Designing a nanobody against a bacterial Fido domain-containing protein

Target sequence: MEKENGKVEGILAAVYQSVFGGDVYPSLEEKAANLLYFMIKDHPYADGCKRIAASLFLEFLARNNALYRDDSKIISDGALVAITLMIAESIPEEKDIMVNLVMNFLTM

Starting nanobody, numbered sequentially along the chain: QVQLQESGGGLVQAGGSLRLSCAASGSISSFNITGWYRQAPGKEREFVAGIRNNGRTNYADSVKGRFTISRDNDTVYLQMNSLKPEDTAVYYCAALRFGKYGYYYPEMYWGQGTQVTVSS

Modelled complex:
Amino acid sequence: MEKENGKVEGILAAVYQSVFGGDVYPSLEEKAANLLYFMIKDHPYADGCKRIAASLFLEFLARNNALYRDDSKIISDGALVAITLMIAESIPEEKDIMVNLVMNFLTM
Amino acid sequence: QVQLQESGGGLVQAGGSLRLSCAASGSISSFNITGWYRQAPGKEREFVAGIRNNGRTNYADSVKGRFTISRDNDTVYLQMNSLKPEDTAVYYCAALRFGKYGYYYPEMYWGQGTQVTVSS
């Protein structure tokens, strides 16, 4: 229990790190996309990790007042399911592609 | 092992210019952010300038307008113009890799430093 919570807090701390006079991931979209990626790929949860990762991602957006744009969710449930499956099936060399895909949905 | 090597430091008169270079044992393009810090005697190491792979730059307020960071595939540069005695410090090349699958922590790498001395 504490180790899993420590892992989530570790990933959150990593996406909020600051160097070179600013955040490693300077935009909310970069933070959210990397959070989703790491929660799916590096979190130890078995079959539930995609759902947990998606929930944490949406909560992160909500807490940062970024879940809605013009009274619509910034990402549909269907798009989020599709993206989480793509990330889960991706190879390590595809990290940048996956992160950019998420960021594109968040900035549409 | 990652090694960063600075060059181009030296002694220069106030108002003068220097150009620092930093090369990596691999490739500078393998890092997501590269840049420069400096440390004057008795002071904490401070940020000077950074450049991301997408070309975005960031500068400390004390050097804006005087220093320009740039890079090619293999080398990051710091052009220092209108130098002041306050710019005297050891300048360190620094580089960062983003977190990745299997290791989500960003990783920071440092060079050995090159002395820049600006005389009045």
């Amino acid at each position: 229990m504490e180790k899993e919570n420590g892992k989530v807090e570790g990933i959150l701390a990593a996406v909020y790190q600051s160097v070179f006079g600013g955040d490693v991931y300077p935009s909310l979209e970069e933070k959210a996309a990397n959070l989703l990626y790491f929660m799916i790929k590096d979190h130890p949860y078995a079959d539930g990790c995609k759902r947990i990762a998606a929930s944490l991602f949406l909560e992160f957006l909500a807490r940062n007042n970024a879940l809605y744009r013009d009274d619509s969710k910034i990402i549909s449930d269907g798009a989020l399911v599709a993206i989480t499956l793509m990330i889960a099936e991706s190879i390590p060399e595809e990290k940048d592609i996956m992160v950019n895909l998420v960021m594109n949905f968040l900035t549409m | 092992q990652v090694q960063l090597q600075e060059s181009g430091g030296g002694l220069v008169q106030a108002g003068g210019s220097l150009r620092l270079s930093c090369a990596a044992s691999g490739s500078i393009s393998s890092f997501n952010i590269t840049g420069w810090y400096r440390q004057a005697p008795g002071k904490e190491r401070e940020f000077v300038a950074g450049i991301r792979n997408n070309g975005r730059t960031n500068y400390a307020d004390s050097v804006k307008g005087r220093f320009t960071i740039s890079r090619d595939n293999d080398t990051v540069y710091l052009q220092m113009n209108s130098l002041k005695p306050e710019d005297t410090a050891v300048y360190y090349c620094a580089a960062l890799r983003f977190g990745k699958y299997g290791y989500y922590y960003p990783e920071m790498y440092w060079g050995q430093g090159t002395q820049v001395t600006v005389s009045s």

All structures and binding outcomes here came from computation, and none was measured in an experiment.

Trial 1. N58->D/Y104->S changed two nanobody loops. N58 in CDR2 had hydrogen-bonded to the backbone of target F20, while Y104 in CDR3 had lain against the target's helical residues K7, G10, I11, A14, F38 and D42. The pair came out far behind in the prediction, and the starting design remained the template, the best design so far. The variant could not be placed reliably on the target. Serine probably left the ring's space empty, and aspartate lacks asparagine's hydrogen-bond donor, but either mutation could have been responsible.

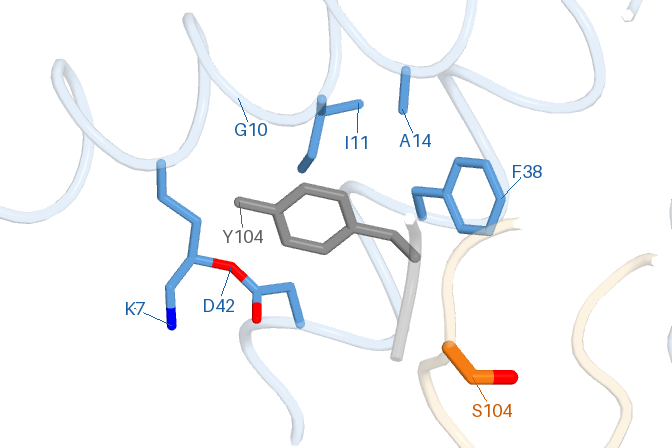
Y104->S beside target K7, G10, I11, A14, F38 and D42, with the old side chain in gray, the new one in orange and target residues in blue. Throughout, dashed lines are the polar contacts of just the one model drawn; the description keeps to bonds found in a majority of the models.

Trial 2. Y101->N/Y104->H replaced two CDR3 tyrosines, the first resting on target K41 and P92, the second on the helical patch around I11 and F38. The variant ranked worse. N101 only grazed target P92 and E93, and H104 hardly reached F38. Nanobody Y103 picked up packing on target K41, but nanobody G99 lost its backbone hydrogen bonds to target Y25 and K95. The smaller, more polar side chains seem to have loosened the loop's fit.

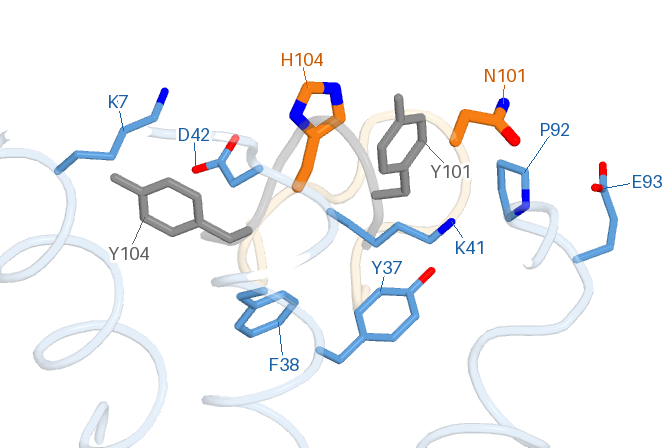
Y104->H and Y101->N with target K7, Y37, F38, K41, D42, P92 and E93.

Trial 3. F98->G removed a CDR3 ring that had sat against target V24 and Y25. This was predicted to destabilize the complex. Glycine only brushed Y25, nanobody G99 lost its hydrogen bond to that residue, and nanobody Y104 came off target A14. The phenylalanine probably both covered hydrophobic surface and steadied the loop.

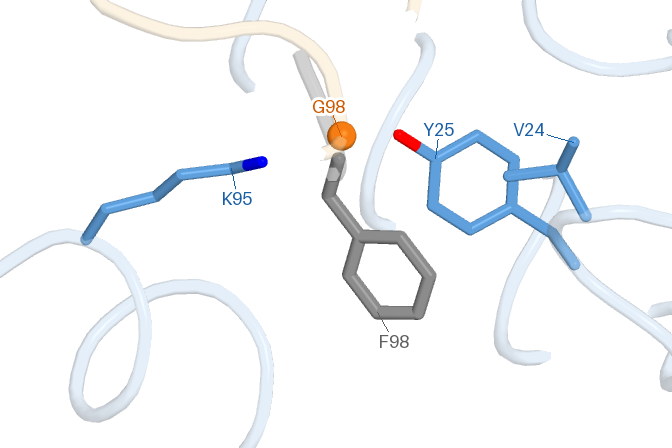
F98->G with target V24, Y25 and K95.

Trial 4. G35->K put a long, charged side chain at a CDR1 position that had made only faint contact with target F20. The predicted effect was strongly negative. No dependable binding mode emerged. In the template, F20 was surrounded by nanobody I33, Y37, F47, A94 and M108, so lysine may have crowded this largely hydrophobic pocket.

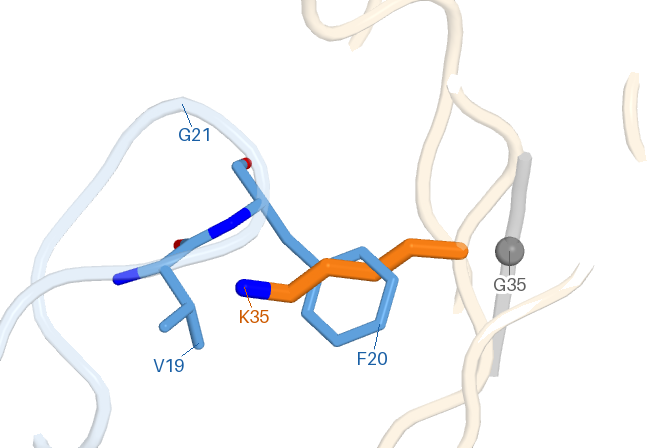
G35->K, with the variant laid onto the template's pose, near target V19, F20 and G21.

Trial 5. T34->S/Y105->Q combined a CDR1 position that barely met target F20 with a CDR3 tyrosine that leaned on target A14. The result was a better predicted binder and became the template. S34 stayed at the fringe of F20, and Q105 kept only a light touch on A14. The ring at 105 was evidently dispensable, but the contacts did not explain the gain or show which mutation supplied it.

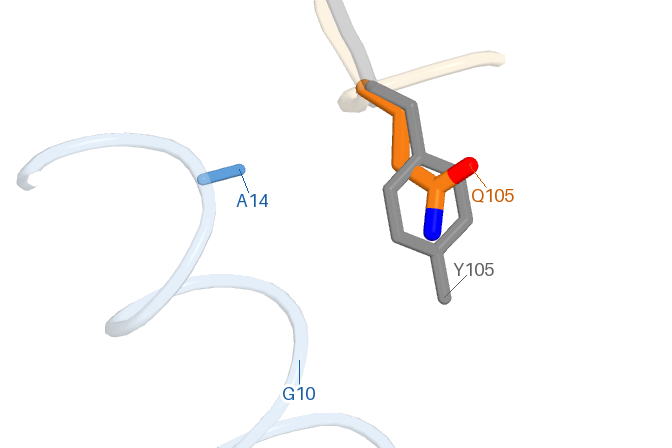
Y105->Q with target G10 and A14.

Trial 6. Y103->H altered a CDR3 residue whose backbone hydrogen-bonded to target D42 in the new template. It came out ahead in the prediction and was carried forward with S34 and Q105. H103 kept the backbone bond, while neighboring Y104 stopped packing on D42. A main-chain bond can survive a change of side chain, and histidine may have suited the nearby acidic residue, though no new contact accounted for the improvement.

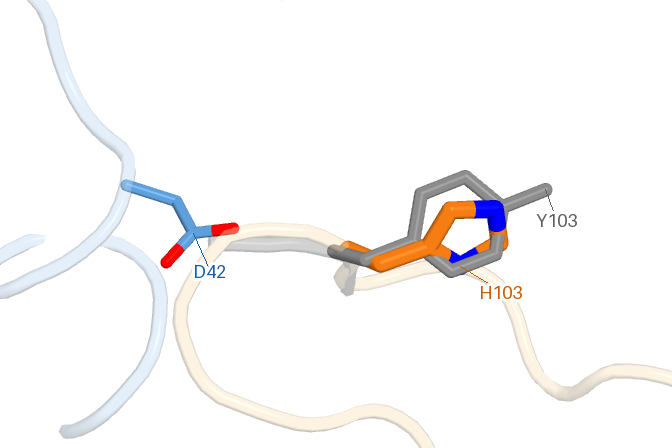
Y103->H beside target D42.

Trial 7. Y104->Q changed only the CDR3 ring covering target K7, G10, I11, A14 and F38. The variant ranked far worse. Glutamine held on to just I11 and F38. Target glycine and alanine leave room on a helix face for a broad ring, which a flexible amide probably could not fill. The same shortfall may have contributed in trials 1 and 2.

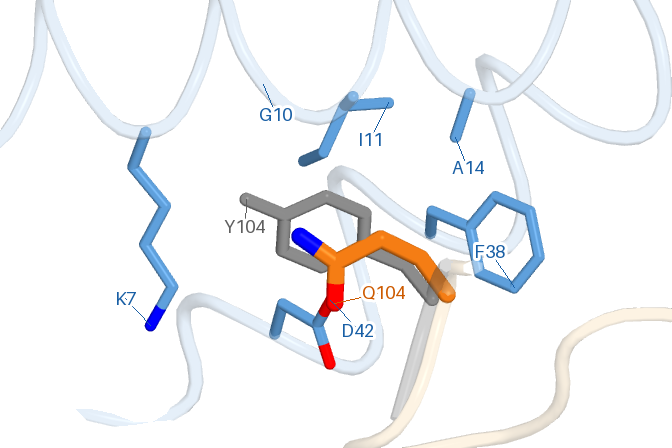
Y104->Q with target K7, G10, I11, A14, F38 and D42.

Trial 8. I33->A shortened a CDR1 side chain that had pressed against target F20. A much poorer predicted binder resulted. Alanine still met F20, and nanobody M108 even gained packing on target V19, so the contacts alone did not explain the drop. Isoleucine's branched shape may have fitted the pocket more snugly.

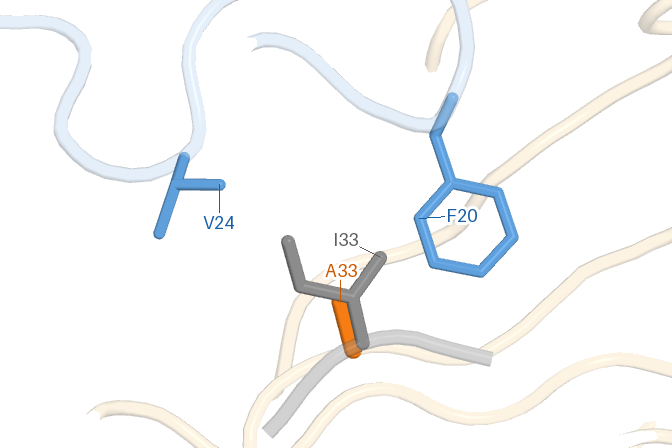
I33->A with target F20 and V24.

Trial 9. Y101->F/Y104->F removed the hydroxyls from the CDR3 rings on target K41 and P92 and on the helical patch. The prediction was essentially unchanged, and the template was kept. F101 retained its partners and added target Y37. F104 covered the same patch and made a backbone hydrogen bond to target D42. Unless opposing effects cancelled, the rings mattered more than their hydroxyls.

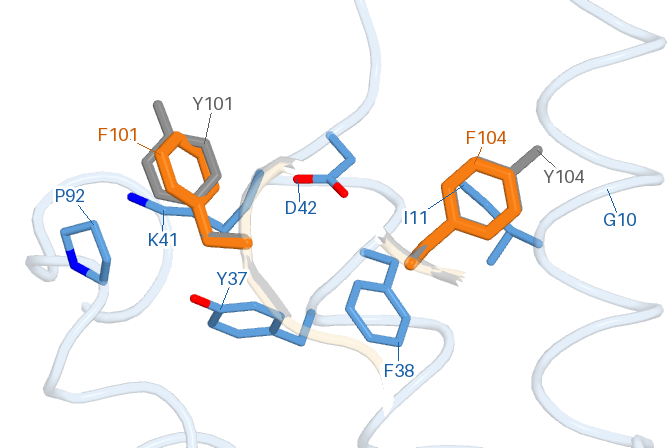
Y104->F and Y101->F with target G10, I11, Y37, F38, K41, D42 and P92.

Trial 10. R52->M replaced the CDR2 arginine that had hydrogen-bonded to the backbone of target D23 and V24 and packed on P26. The mutation was predicted to destabilize the complex severely. Methionine made no lasting contact with the target. It has much of arginine's length but no side-chain donors, which suggests that this target loop needed the guanidinium group to engage its backbone carbonyls.

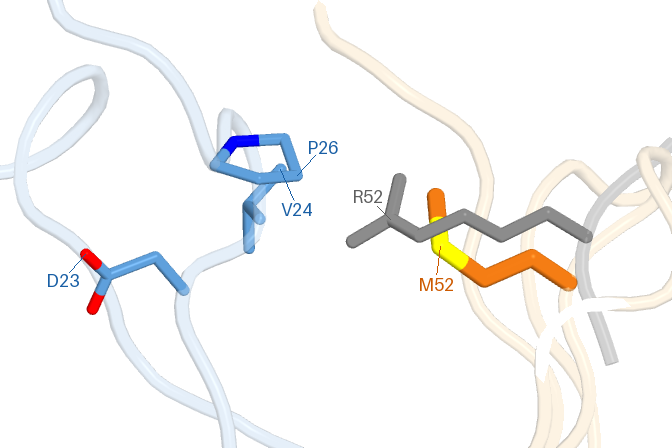
R52->M with target D23, V24 and P26.

Trial 11. N58->W/F98->M changed the CDR2 asparagine, by then bonded to the backbone of both target F20 and G21, and the CDR3 ring on target V24 and Y25. Together they came out far behind in the prediction. W58 packed on F20 and kept that backbone bond but lost the one to G21, while M98 still lay on V24 and Y25. The missing bond, tryptophan's bulk or the loss of a rigid ring at 98 could each have contributed.

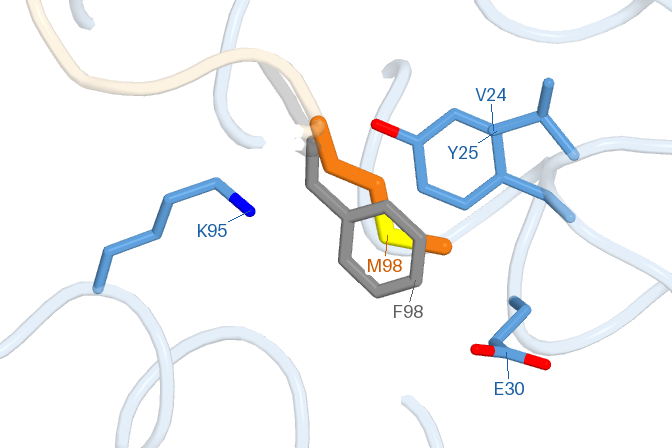
F98->M with target V24, Y25, E30 and K95.

Trial 12. I33->L/Y101->L placed leucine at the CDR1 contact with target F20 and the CDR3 contact with target K41 and P92. The predicted effect was large and negative. Both leucines kept their predecessors' partners, leaving no obvious explanation in the contacts. Shape may have mattered, since leucine branches differently from isoleucine and lacks a flat aromatic face, but the two effects could not be separated.

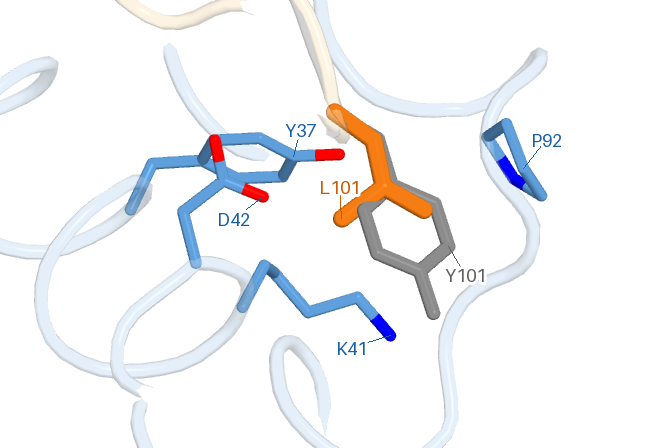
Y101->L with target Y37, K41, D42 and P92.

Trial 13. G35->A/R52->Q added a methyl group in CDR1 near target F20 and replaced the CDR2 arginine that engaged target D23, V24 and P26. This combination ranked far worse. The modelling found no convincing arrangement for the complex. Glutamine can donate hydrogen bonds but is shorter than arginine and uncharged. Losing the arginine might have been enough, as in trial 10, so alanine's own effect remained unknown.

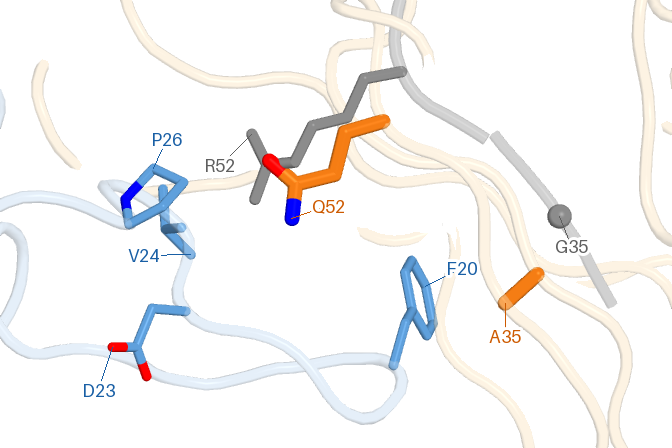
R52->Q and G35->A with target F20, D23, V24 and P26.

Trial 14. Y104->W enlarged the CDR3 ring lying on target K7, G10, I11, A14 and F38. The variant was a poorer predicted binder, although the drop was smaller than with glutamine. Tryptophan kept most of the patch and reached target D42 but lost K7. The site seemed to fit a single six-membered ring better than the wider indole.

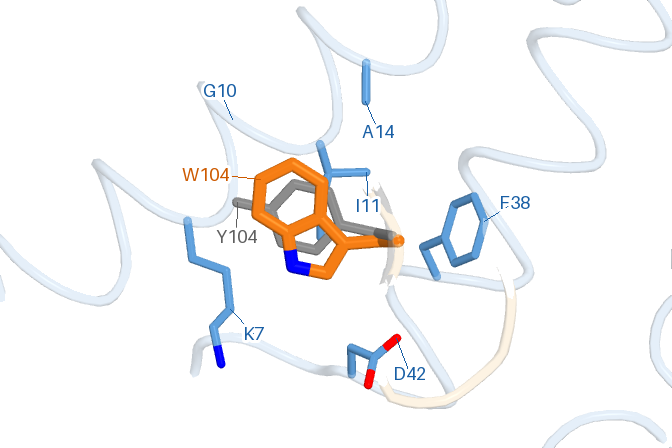
Y104->W with target K7, G10, I11, A14, F38 and D42.

Trial 15. G50->S added a small side chain in CDR2, where glycine had scarcely met target F20. It ranked about level with the template, which was retained. Serine packed against F20, so there was apparently room for it, but the added contact brought no clear predicted benefit.

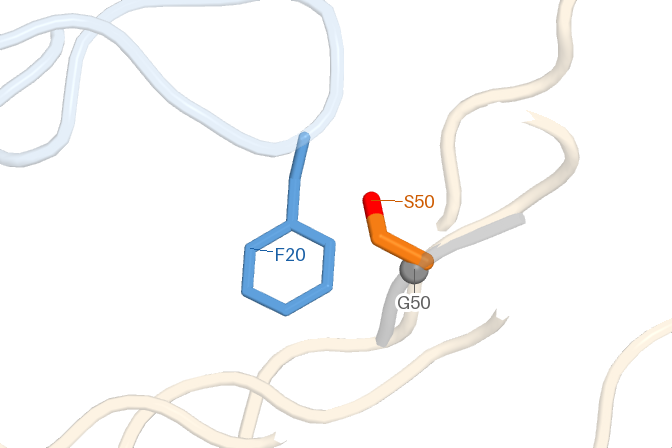
G50->S beside target F20.

Trial 16. G99->K replaced the CDR3 glycine whose backbone had hydrogen-bonded to target Y25 and K95. The prediction put it far behind. K99 had no persistent target contact, and the disruption spread along the loop: L96 left target V24, G102 lost its backbone bond to target D42, and P106 left target A14. Glycine may have allowed a close approach or backbone bend that lysine could not, and repulsion from target K95 was also possible.

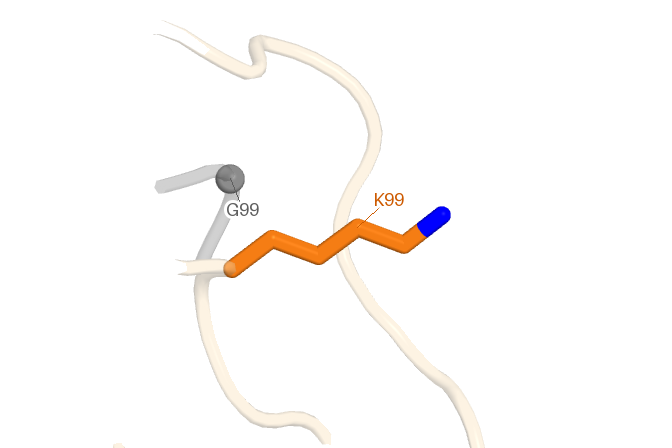
G99->K, with the old nanobody laid onto the new pose and no target residue close enough to be drawn.

The best design was the template from trial 6, carrying T34->S/Y103->H/Y105->Q. It ranked far better than the start, and its interface was predicted with moderate confidence.

Final sequence: QVQLQESGGGLVQAGGSLRLSCAASGSISSFNISGWYRQAPGKEREFVAGIRNNGRTNYADSVKGRFTISRDNDTVYLQMNSLKPEDTAVYYCAALRFGKYGHYQPEMYWGQGTQVTVSS

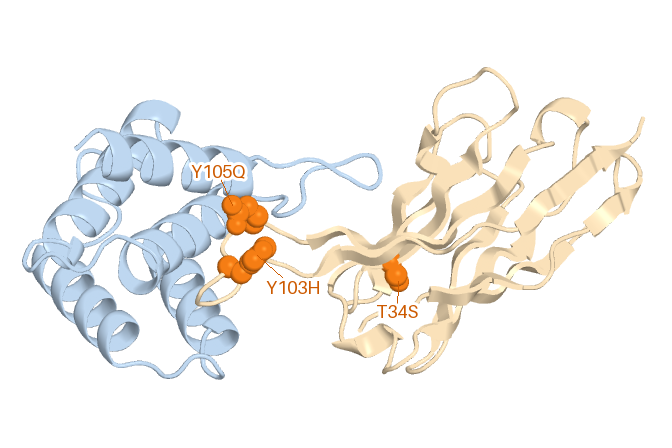
The whole final complex, with the target in pale blue, the nanobody in pale orange and side chains that differ from the start as orange spheres.

The predictions favored a close-fitting nanobody pocket around target F20, built from I33, Y37, F47, A94 and M108, with glycine at 35 and glycine or serine at 50. Along the backbone of that target loop, they favored arginine at nanobody position 52 and probably asparagine at 58, though 58 was never changed alone. In CDR3 they favored F98 on target V24 and Y25, glycine at 99, and tyrosine or phenylalanine at 104 on the helical patch and probably at 101 on target K41 and P92.

The predicted gains came at the margins, from histidine at nanobody position 103 and the pairing of S34 with Q105. The changes to avoid were lysine at 35 or 99, trimming I33 or F98, losing R52, and a polar or oversized replacement for the ring at 104.